# Mutational analysis of a nanobody against an HxlR family transcriptional regulator

Target, an HxlR family transcriptional regulator: MTSSVTTYQCSVTATVDVAGGKWKPLIVHYLMDGTKRYGELRRLIGTVTQRSLTLQLRELELDGIVIREVFAEVPPRVEYTLTEFGRTLAPVLDAMKAWGDAYIERLGHPVLRESRADR

Starting nanobody, numbered sequentially along its chain: QVQLVETGGGLVQPGGSLRLSCTASGYNFSDSTNNWVRQAPGKGLEWLSGIEGILGRPYYVDSVKGRFTISRDNAKNTLYLQMNSLQPDDTAVYFCARDGDLDFDDGFKYWGQGTQVTVSS

The predicted pose of the binder on its target:
């Protein structure tokens, strides 16, 4: 969390601010199975730009979700790891995935895809 | 074309100070991580310090913390290394280096030619 005080009317908003959006859930998801380097994360996510991934990782670090460690080699080895607190997002991501799986299944049936008929 | 040019090296006595500069062109300097690396005579390369692009967060190897300060001027595309309390074992060629497009996964793709720092009586 940043040093500034943020007032939330709903706890869900706090979760969205910390771990929401297009990229942060994916970053946290891929870090659940262990420490990763920047390039590994970018390849796993696929479509994220270098600037977006860098900014998202820095925000997760500032919010205490991710640790960035620099090991003095040439070049330095930089690794990203979930904090103990960051790992507590696992049930949140599991729920998001479960809901998403059901949503995608709904879109795959012909009777359920009239609102998503674009190709 | 990416170019990195170091200046500011020279001969200095033990306990002295020196400021190195690295002028960069051909890339988005302010978004990139830029680094100082040195190579002492007959030794391998040693990473000393880096400064992150967006937040400007500096990092140091433990052996130079408190003596060396990395900084930058984004308006001039220039990286600096202020070196204080220099000792003879700081004698080396000092390079500025930029990582590739990925946070060090591609290694240091772009290097300057280096500037000699000699600490001697």
């Amino acid at each position: 969390m940043t040093s500034s005080v943020t007032t939330y009317q709903c706890s869900v908003t706090a979760t969205v601010d910390v771990a929401g959006g297009k990229w942060k859930p994916l970053i946290v998801h891929y870090l659940m199975d262990g420490t990763k380097r920047y390039g590994e994360l970018r390849r796993l996510i696929g479509t994220v730009t270098q600037r977006s991934l860098t900014l998202q990782l820095r925000e997760l670090e500032l919010d205490g979700i991710v640790i960035r460690e620099v090991f003095a080699e040439v070049p330095p080895r930089v690794e990203y790891t979930l904090t103990e607190f960051g790992r507590t997002l696992a049930p949140v991501l599991d729920a998001m995935k479960a809901w998403g799986d059901a949503y995608i299944e709904r879109l795959g049936h012909p009777v359920l895809r009239e609102s998503r008929a674009d190709r | 074309q990416v170019q990195l040019v170091e200046t500011g090296g020279g001969l200095v006595q033990p306990g002295g100070s020196l400021r190195l500069s690295c002028t960069a062109s051909g890339y988005n300097f302010s978004d990139s991580t830029n680094n100082w690396v040195r190579q002492a005579p007959g030794k391998g390369l040693e990473w000393l310090s880096g400064i992150e692009g967006i937040l400007g967060r500096p990092y140091y190897v433990d052996s130079v913390k408190g003596r060396f300060t990395i900084s930058r001027d984004n308006a001039k595309n220039t990286l600096y290394l202020q070196m204080n309390s220099l000792q003879p074992d700081d004698t080396a060629v000092y390079f500025c280096a930029r990582d590739g497009d990925l946070d060090f996964d591609d290694g240091f793709k772009y290097w300057g030619q280096g500037t000699q720092v000699t600490v001697s009586s």

Every effect described here comes from comparing predicted complexes, so structures and outcomes alike are computed rather than measured.

## CDR2 and CDR3 along the target's helices and strands

The first candidate has threonine in place of Leu55 in the nanobody's CDR2, and its affinity is estimated to be close to that of the starting design. Either side chain rests against target Arg58, suggesting that this contact does not require leucine's larger nonpolar surface. The starting design remains the current lead.

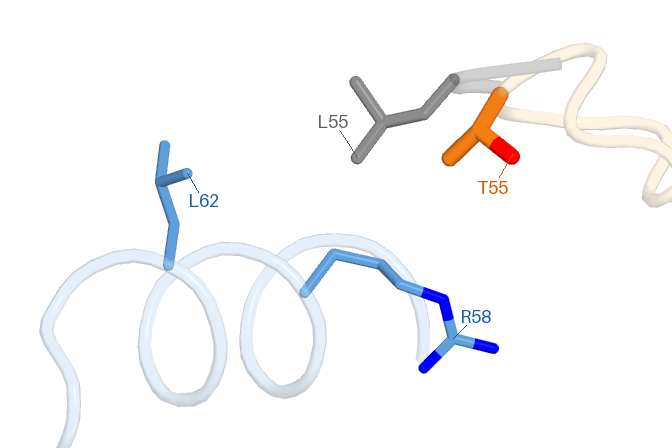
Threonine in place of Leu55 near target Arg58 and Leu62, with the old side chain gray, the new one orange and target residues blue. The close-ups each come from a single predicted structure, whose polar contacts are dashed; the text follows the consensus of the predictions, so the two can differ.

Combining leucine in place of Ile54, glycine in place of Asp101 and glutamate in place of Asp103 is predicted to be favorable for binding. Nanobody residue 54 shifts from target Arg58 to the helical residues Arg51, Thr54 and Leu55, while residue 101 stays marginal. Glu103 keeps the salt bridge to target Arg68 and the hydrogen bond to Tyr80. No mutation can be credited alone, and all three enter the current lead.

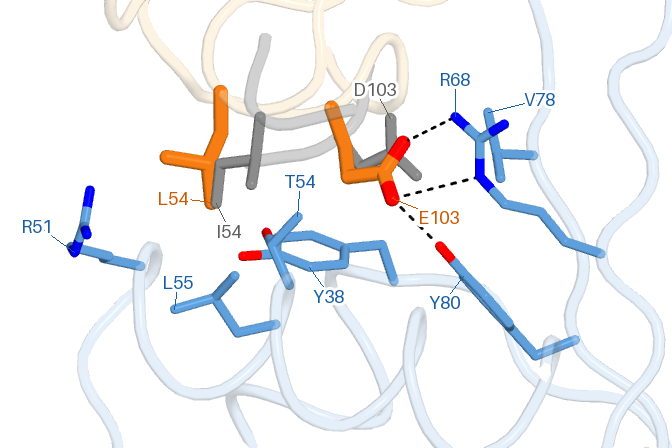
Glutamate in place of Asp103 and leucine in place of Ile54, with target Arg51, Thr54, Leu55, Arg68 and Tyr80.

With tyrosine in place of Leu54 and phenylalanine in place of Gly107, predicted binding goes down. The complex cannot be modelled reliably. Aromatic rings may be too bulky where Leu54 meets the target helix or where Gly107 grazes target Pro75, and neither is kept.

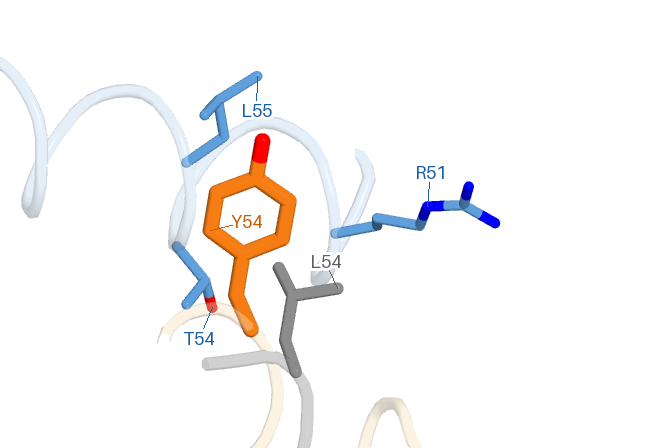
Tyrosine in place of Leu54, with target Arg51, Thr54 and Leu55.

For tyrosine in place of Glu52, glutamine in place of Glu103 and valine in place of Phe108, affinity is estimated to be far lower than that of the current lead. No dependable structure emerges. The discarded candidate removes the charges paired with target Arg68 and shrinks the side chain covering the target's Val74–Pro76 loop, either of which could be costly.

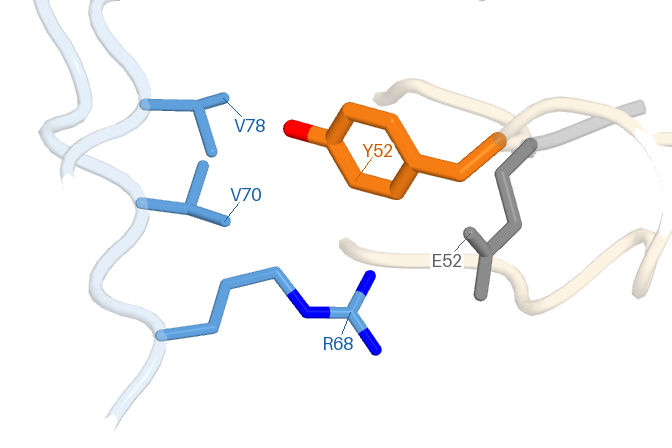
Tyrosine in place of Glu52, with target Arg68, Val70 and Val78.

Glutamate in place of Leu55, together with arginine in place of Tyr59, is expected to be strongly unfavorable for binding. In the current lead, which stands, nanobody Leu55 lies against target Arg58, and Tyr59 hydrogen-bonds to target Arg68 and covers Val70. The new arrangement is uncertain, but repulsion between Arg59 and target Arg68 is plausible.

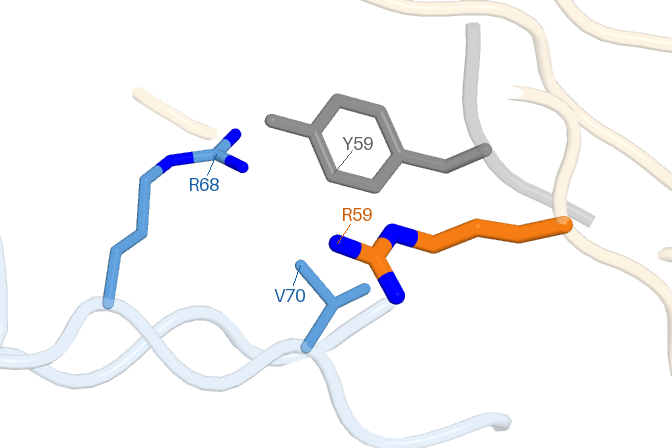
Arginine in place of Tyr59, with target Arg68 and Val70.

With glutamine in place of Asp99 in CDR3, modelled binding goes up. Aspartate has no persistent contact, whereas glutamine just reaches target Pro75 and Pro76. A neutral amide may suit this nonpolar loop better, although the contact is faint and nanobody Glu52 loses its salt bridge to target Arg68. Gln99 is carried forward.

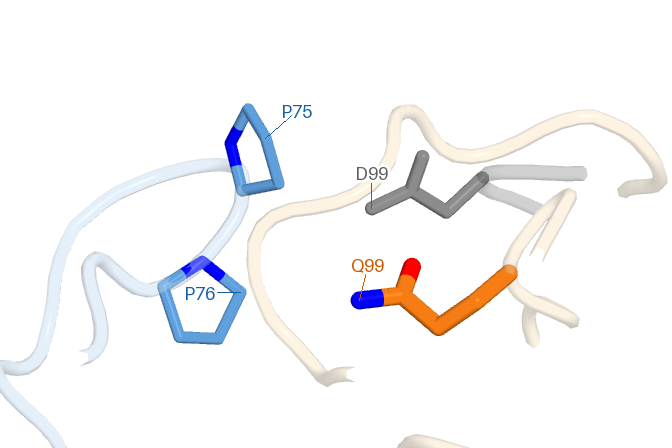
Glutamine in place of Asp99, with target Pro75 and Pro76.

The candidate with tyrosine in place of Leu102 and tryptophan in place of Asp105 has an estimated affinity far below that of the current lead. It cannot be placed with confidence and is dropped. Leu102 fits against target Gln50 and Arg51, where a ring may crowd, and Asp105 forms a salt bridge with target Arg37 that tryptophan cannot supply.

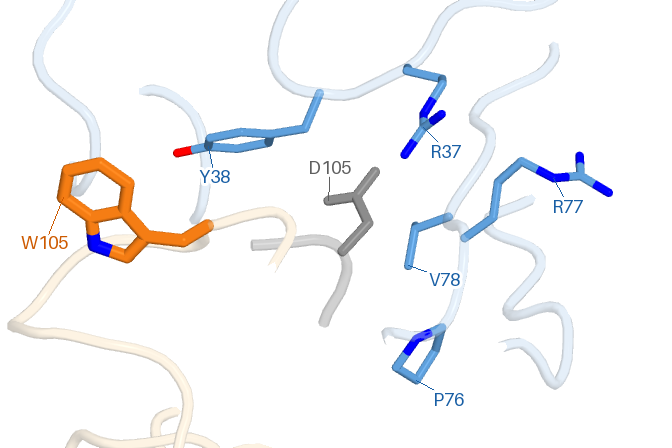
Tryptophan in place of Asp105, overlaid on the earlier design's pose, with target Arg37, Tyr38, Arg77 and Val78.

A set comprising phenylalanine in place of Leu55, threonine in place of Arg57, aspartate in place of Tyr59 and aspartate in place of Glu103 is computed to be unfavorable for binding. Asp59 gains a salt bridge to target Arg68, but Thr57 gives up the pairing with target Glu61, and the shorter Asp103 no longer bonds to target Arg58, Arg68 or Tyr80. The losses appear to dominate, and the current lead is unchanged.

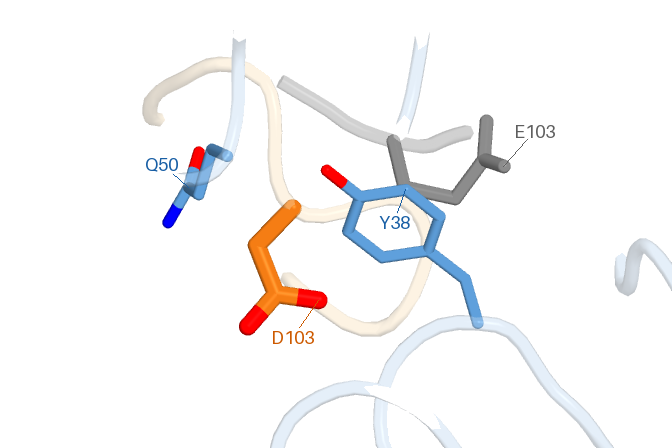
Aspartate in place of Glu103, with the old binder overlaid on the new pose, near target Tyr38 and Gln50.

## CDR1 and the interface rim

With tyrosine in place of Ser32 and serine in place of Asp106, predicted binding rises. Neither new residue holds a contact, though Asp106 had brushed target Pro75. Elsewhere, nanobody Asp31 and Glu52 gain salt bridges to target Arg51 and Arg68, respectively, so the benefit may be indirect. Both mutations join the current lead.

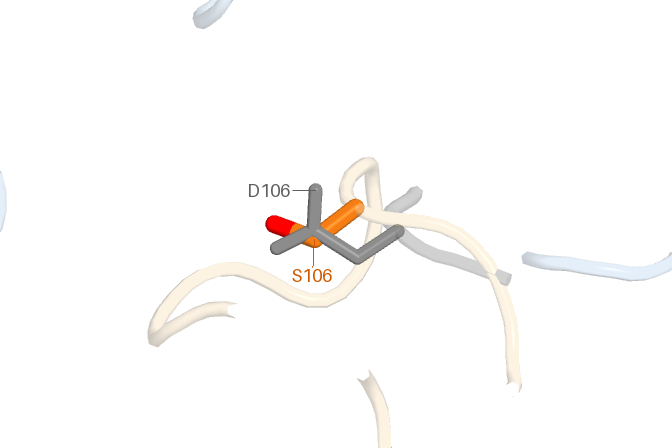
Serine in place of Asp106, with no target residue close enough to draw.

For leucine in place of Phe29 and methionine in place of Asn34, affinity is estimated to be far lower than that of the current lead. Neither CDR1 position engages the target before or after. Contacts shift elsewhere, including loss of the salt bridge from Asp31 to target Arg51, and the pair is set aside.

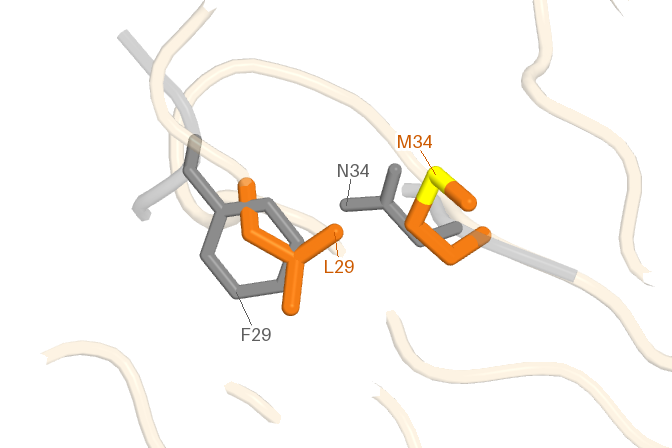
Leucine in place of Phe29 and methionine in place of Asn34, with no target residue in drawing range.

Methionine in place of Asn34, taken alone, is predicted to be strongly unfavorable for binding. It therefore suffices for a large loss and is not kept. Contacts offer no explanation, since neither residue steadily meets the target, but Asn34 may support the shape of the binding loops.

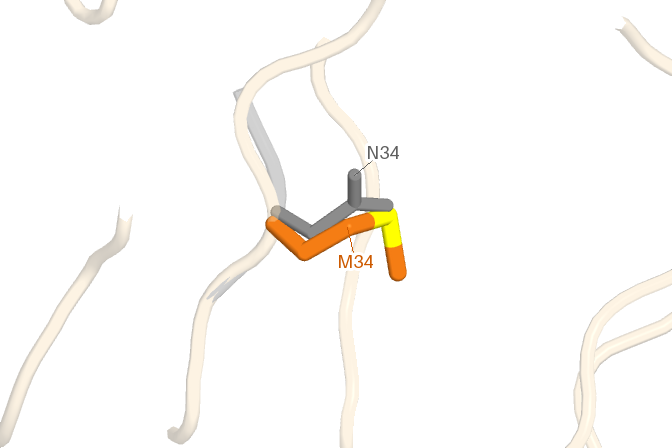
Methionine in place of Asn34, with no target residue nearby.

With only leucine in place of Phe29, computed binding goes down, though less steeply. The position stays outside the interface, yet salt bridges to target Arg51 and Arg58 disappear. Phenylalanine, which is retained, may anchor CDR1 against the body of the nanobody.

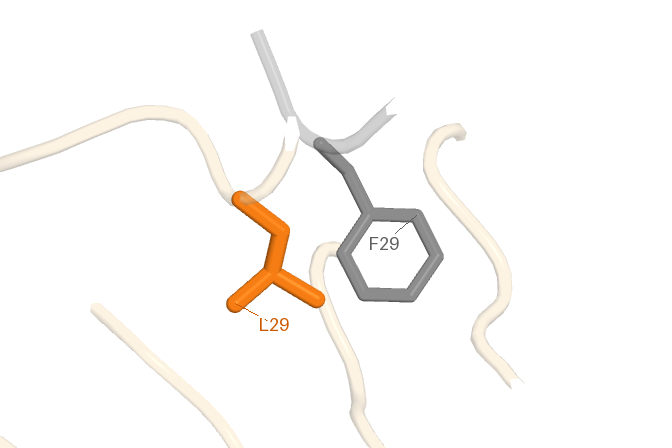
Leucine in place of Phe29, with no target residue nearby.

The candidate with threonine in place of Asn28 has an estimated affinity close to that of the current lead. Neither polar side chain makes a lasting target contact, consistent with a tolerant site. The current lead keeps asparagine.

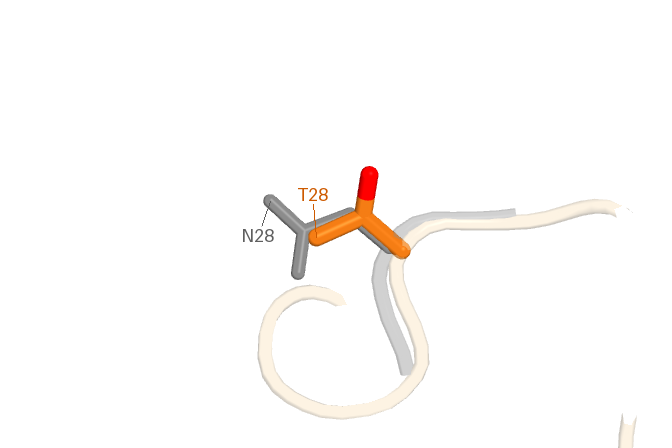
Threonine in place of Asn28, with no target residue nearby.

## The CDR3 tip and adjoining CDR2

Glutamine in place of Asp105 is expected to be strongly unfavorable for binding. Aspartate pairs with target Arg37 and hydrogen-bonds to the backbone of target Val78, whereas the mutant yields no reliable complex. Glutamine, like the earlier tryptophan, is larger and uncharged, which suggests that a compact acid is needed. Asp105 stays.

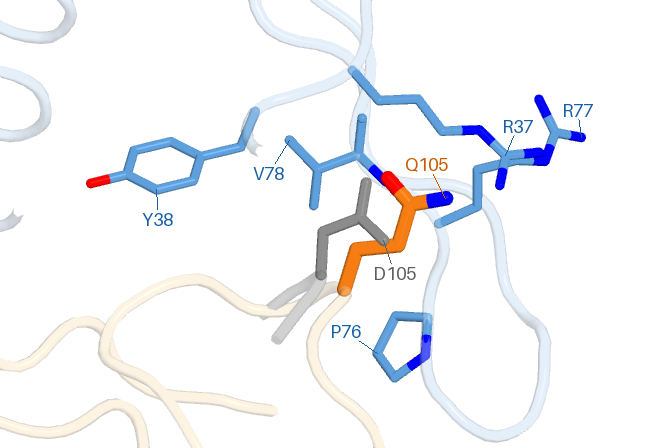
Glutamine in place of Asp105, with target Arg37, Tyr38, Arg77 and Val78.

With asparagine in place of Leu54, predicted binding stays about level. Packing against target Thr54 and Leu55 is lost, so that contact seems to contribute little in this background. The current lead is unchanged.

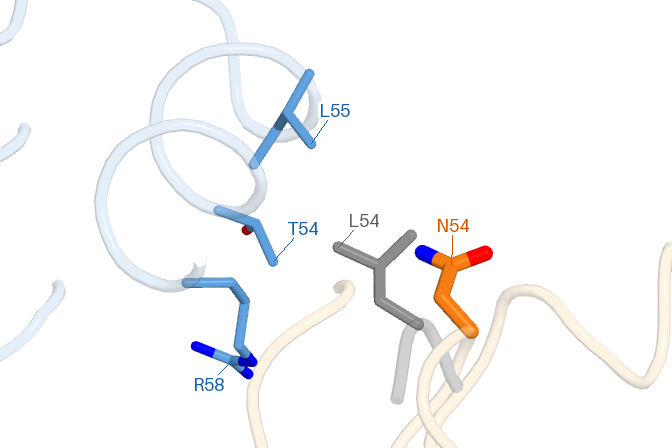
Asparagine in place of Leu54, with target Thr54, Leu55 and Arg58.

For serine in place of Glu52, isoleucine in place of Leu54, aspartate in place of Glu103 and alanine in place of Lys109, estimated affinity is far below that of the current lead. The geometry is unresolved, and the set is dropped. Both glutamates had paired with target Arg58 and Arg68, so removing one acid while shortening the other may leave these arginines poorly matched.

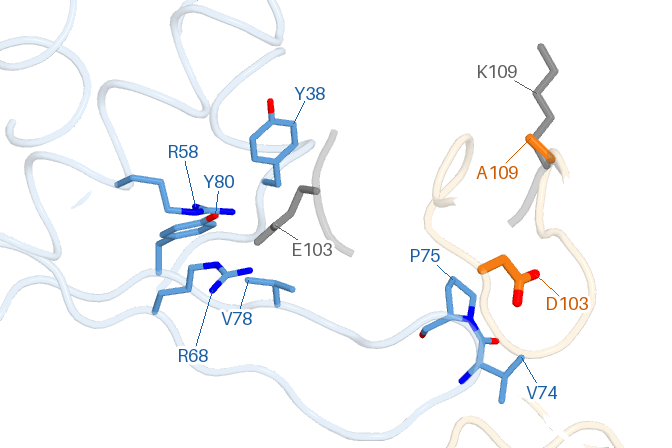
Aspartate in place of Glu103 and alanine in place of Lys109, overlaid on the earlier design's pose, with target Tyr38, Arg58, Arg68, Pro75 and Tyr80.

Tyrosine in place of Gly101 is modelled as strongly unfavorable for binding. Glycine only skims target Gln50, while tyrosine lies against both Gln50 and Tyr38. However, nanobody Asp105 shifts from target Arg77 and Val78 toward Tyr38 and Gly39. The ring may gain its contacts by distorting CDR3, and glycine is retained.

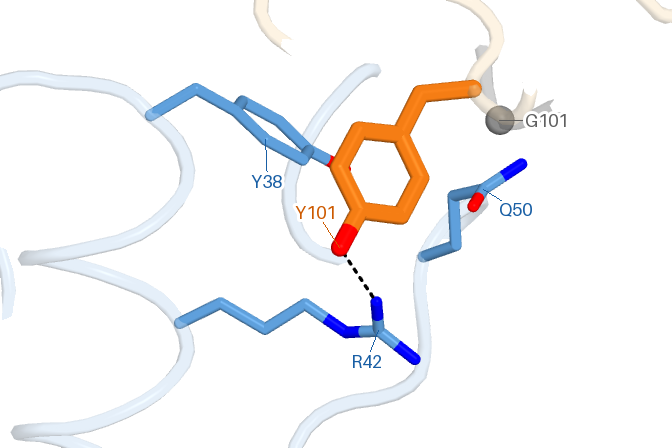
Tyrosine in place of Gly101, with target Tyr38, Arg42 and Gln50.

With leucine in place of Phe104, predicted binding falls sharply. Both side chains touch target Val70, Pro76 and Val78, so the contact partners do not explain the drop. The broad aromatic ring, which is kept, probably fills this hydrophobic patch more completely.

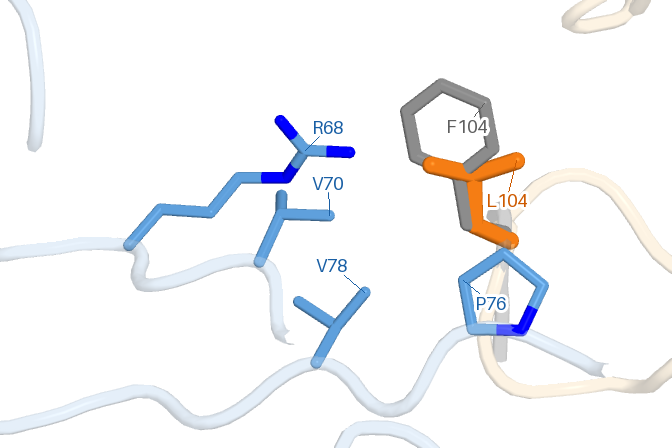
Leucine in place of Phe104, with target Arg68, Val70, Pro76 and Val78.

The candidate with threonine in place of Asn28, threonine in place of Glu52, isoleucine in place of Pro58 and aspartate in place of Lys109 has an estimated affinity above that of the current lead. Thr52 gives up the salt bridges to target Arg58 and Arg68, and the other mutated positions remain out of steady contact. Nanobody Leu54, Leu55 and Arg57 gain packing along the target helix, while Asp31, Tyr59 and Val61 lose interactions. CDR2 may settle differently, but no single mutation can be credited, and all four are adopted.

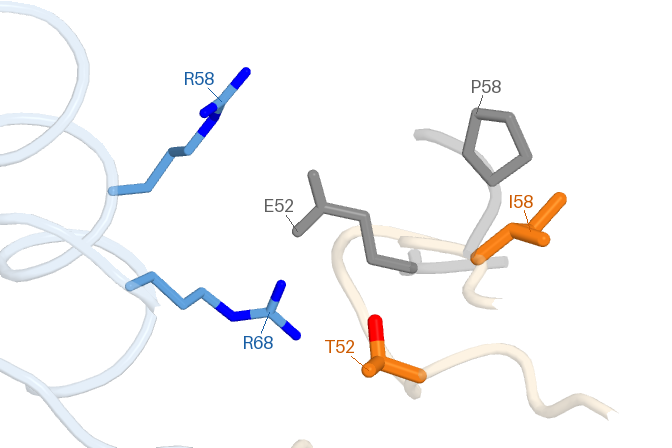
Threonine in place of Glu52 and isoleucine in place of Pro58, with target Arg58 and Arg68.

## The whole interface

This last candidate is the best overall, with a confidently modelled interface and far better predicted binding than the starting nanobody.

Final sequence: QVQLVETGGGLVQPGGSLRLSCTASGYTFSDYTNNWVRQAPGKGLEWLSGITGLLGRIYYVDSVKGRFTISRDNAKNTLYLQMNSLQPDDTAVYFCARQGGLEFDSGFDYWGQGTQVTVSS

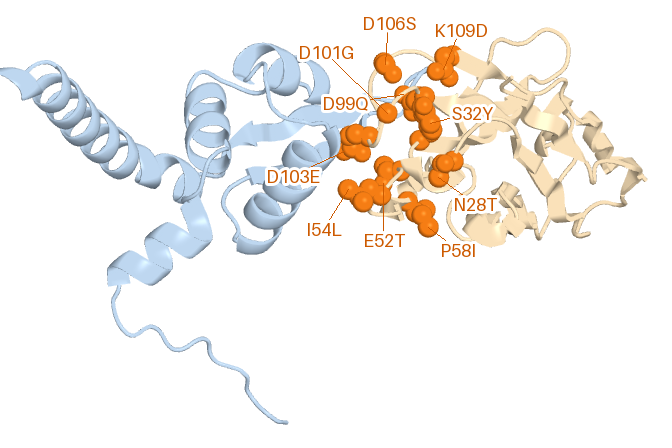
The final complex, with the target pale blue, the nanobody pale orange and side chains that differ from the start as orange spheres.

The predictions favor a CDR3 that sets acids beside the target's arginines and aromatic rings on its valines and prolines. Single mutations support a short acid at nanobody position 105 for target Arg37, phenylalanine at 104 for target Val70, Pro76 and Val78, glycine at 101, and neutral glutamine at 99 beside target Pro76. Combined mutations give less direct support to Glu103 for target Arg68 and Tyr80, Leu102 for target Gln50 and Arg51, and Phe108 for the target's proline loop.

In CDR2, the favored design keeps Arg57 paired with target Glu61 and Tyr59 over target Val70. Nanobody positions 54 and 55 each tolerate a small polar residue, and the acid at 52 is dispensable in the final combination. Framework Leu45 and Trp47 add nonpolar contacts but are untested.

The predictions disfavor neutralizing nanobody Asp105, shrinking Phe104 or placing a bulky ring at 101, as well as the combinations that shorten or neutralize Glu103. They also favor preserving Phe29 and Asn34, which appear to matter without directly engaging the target.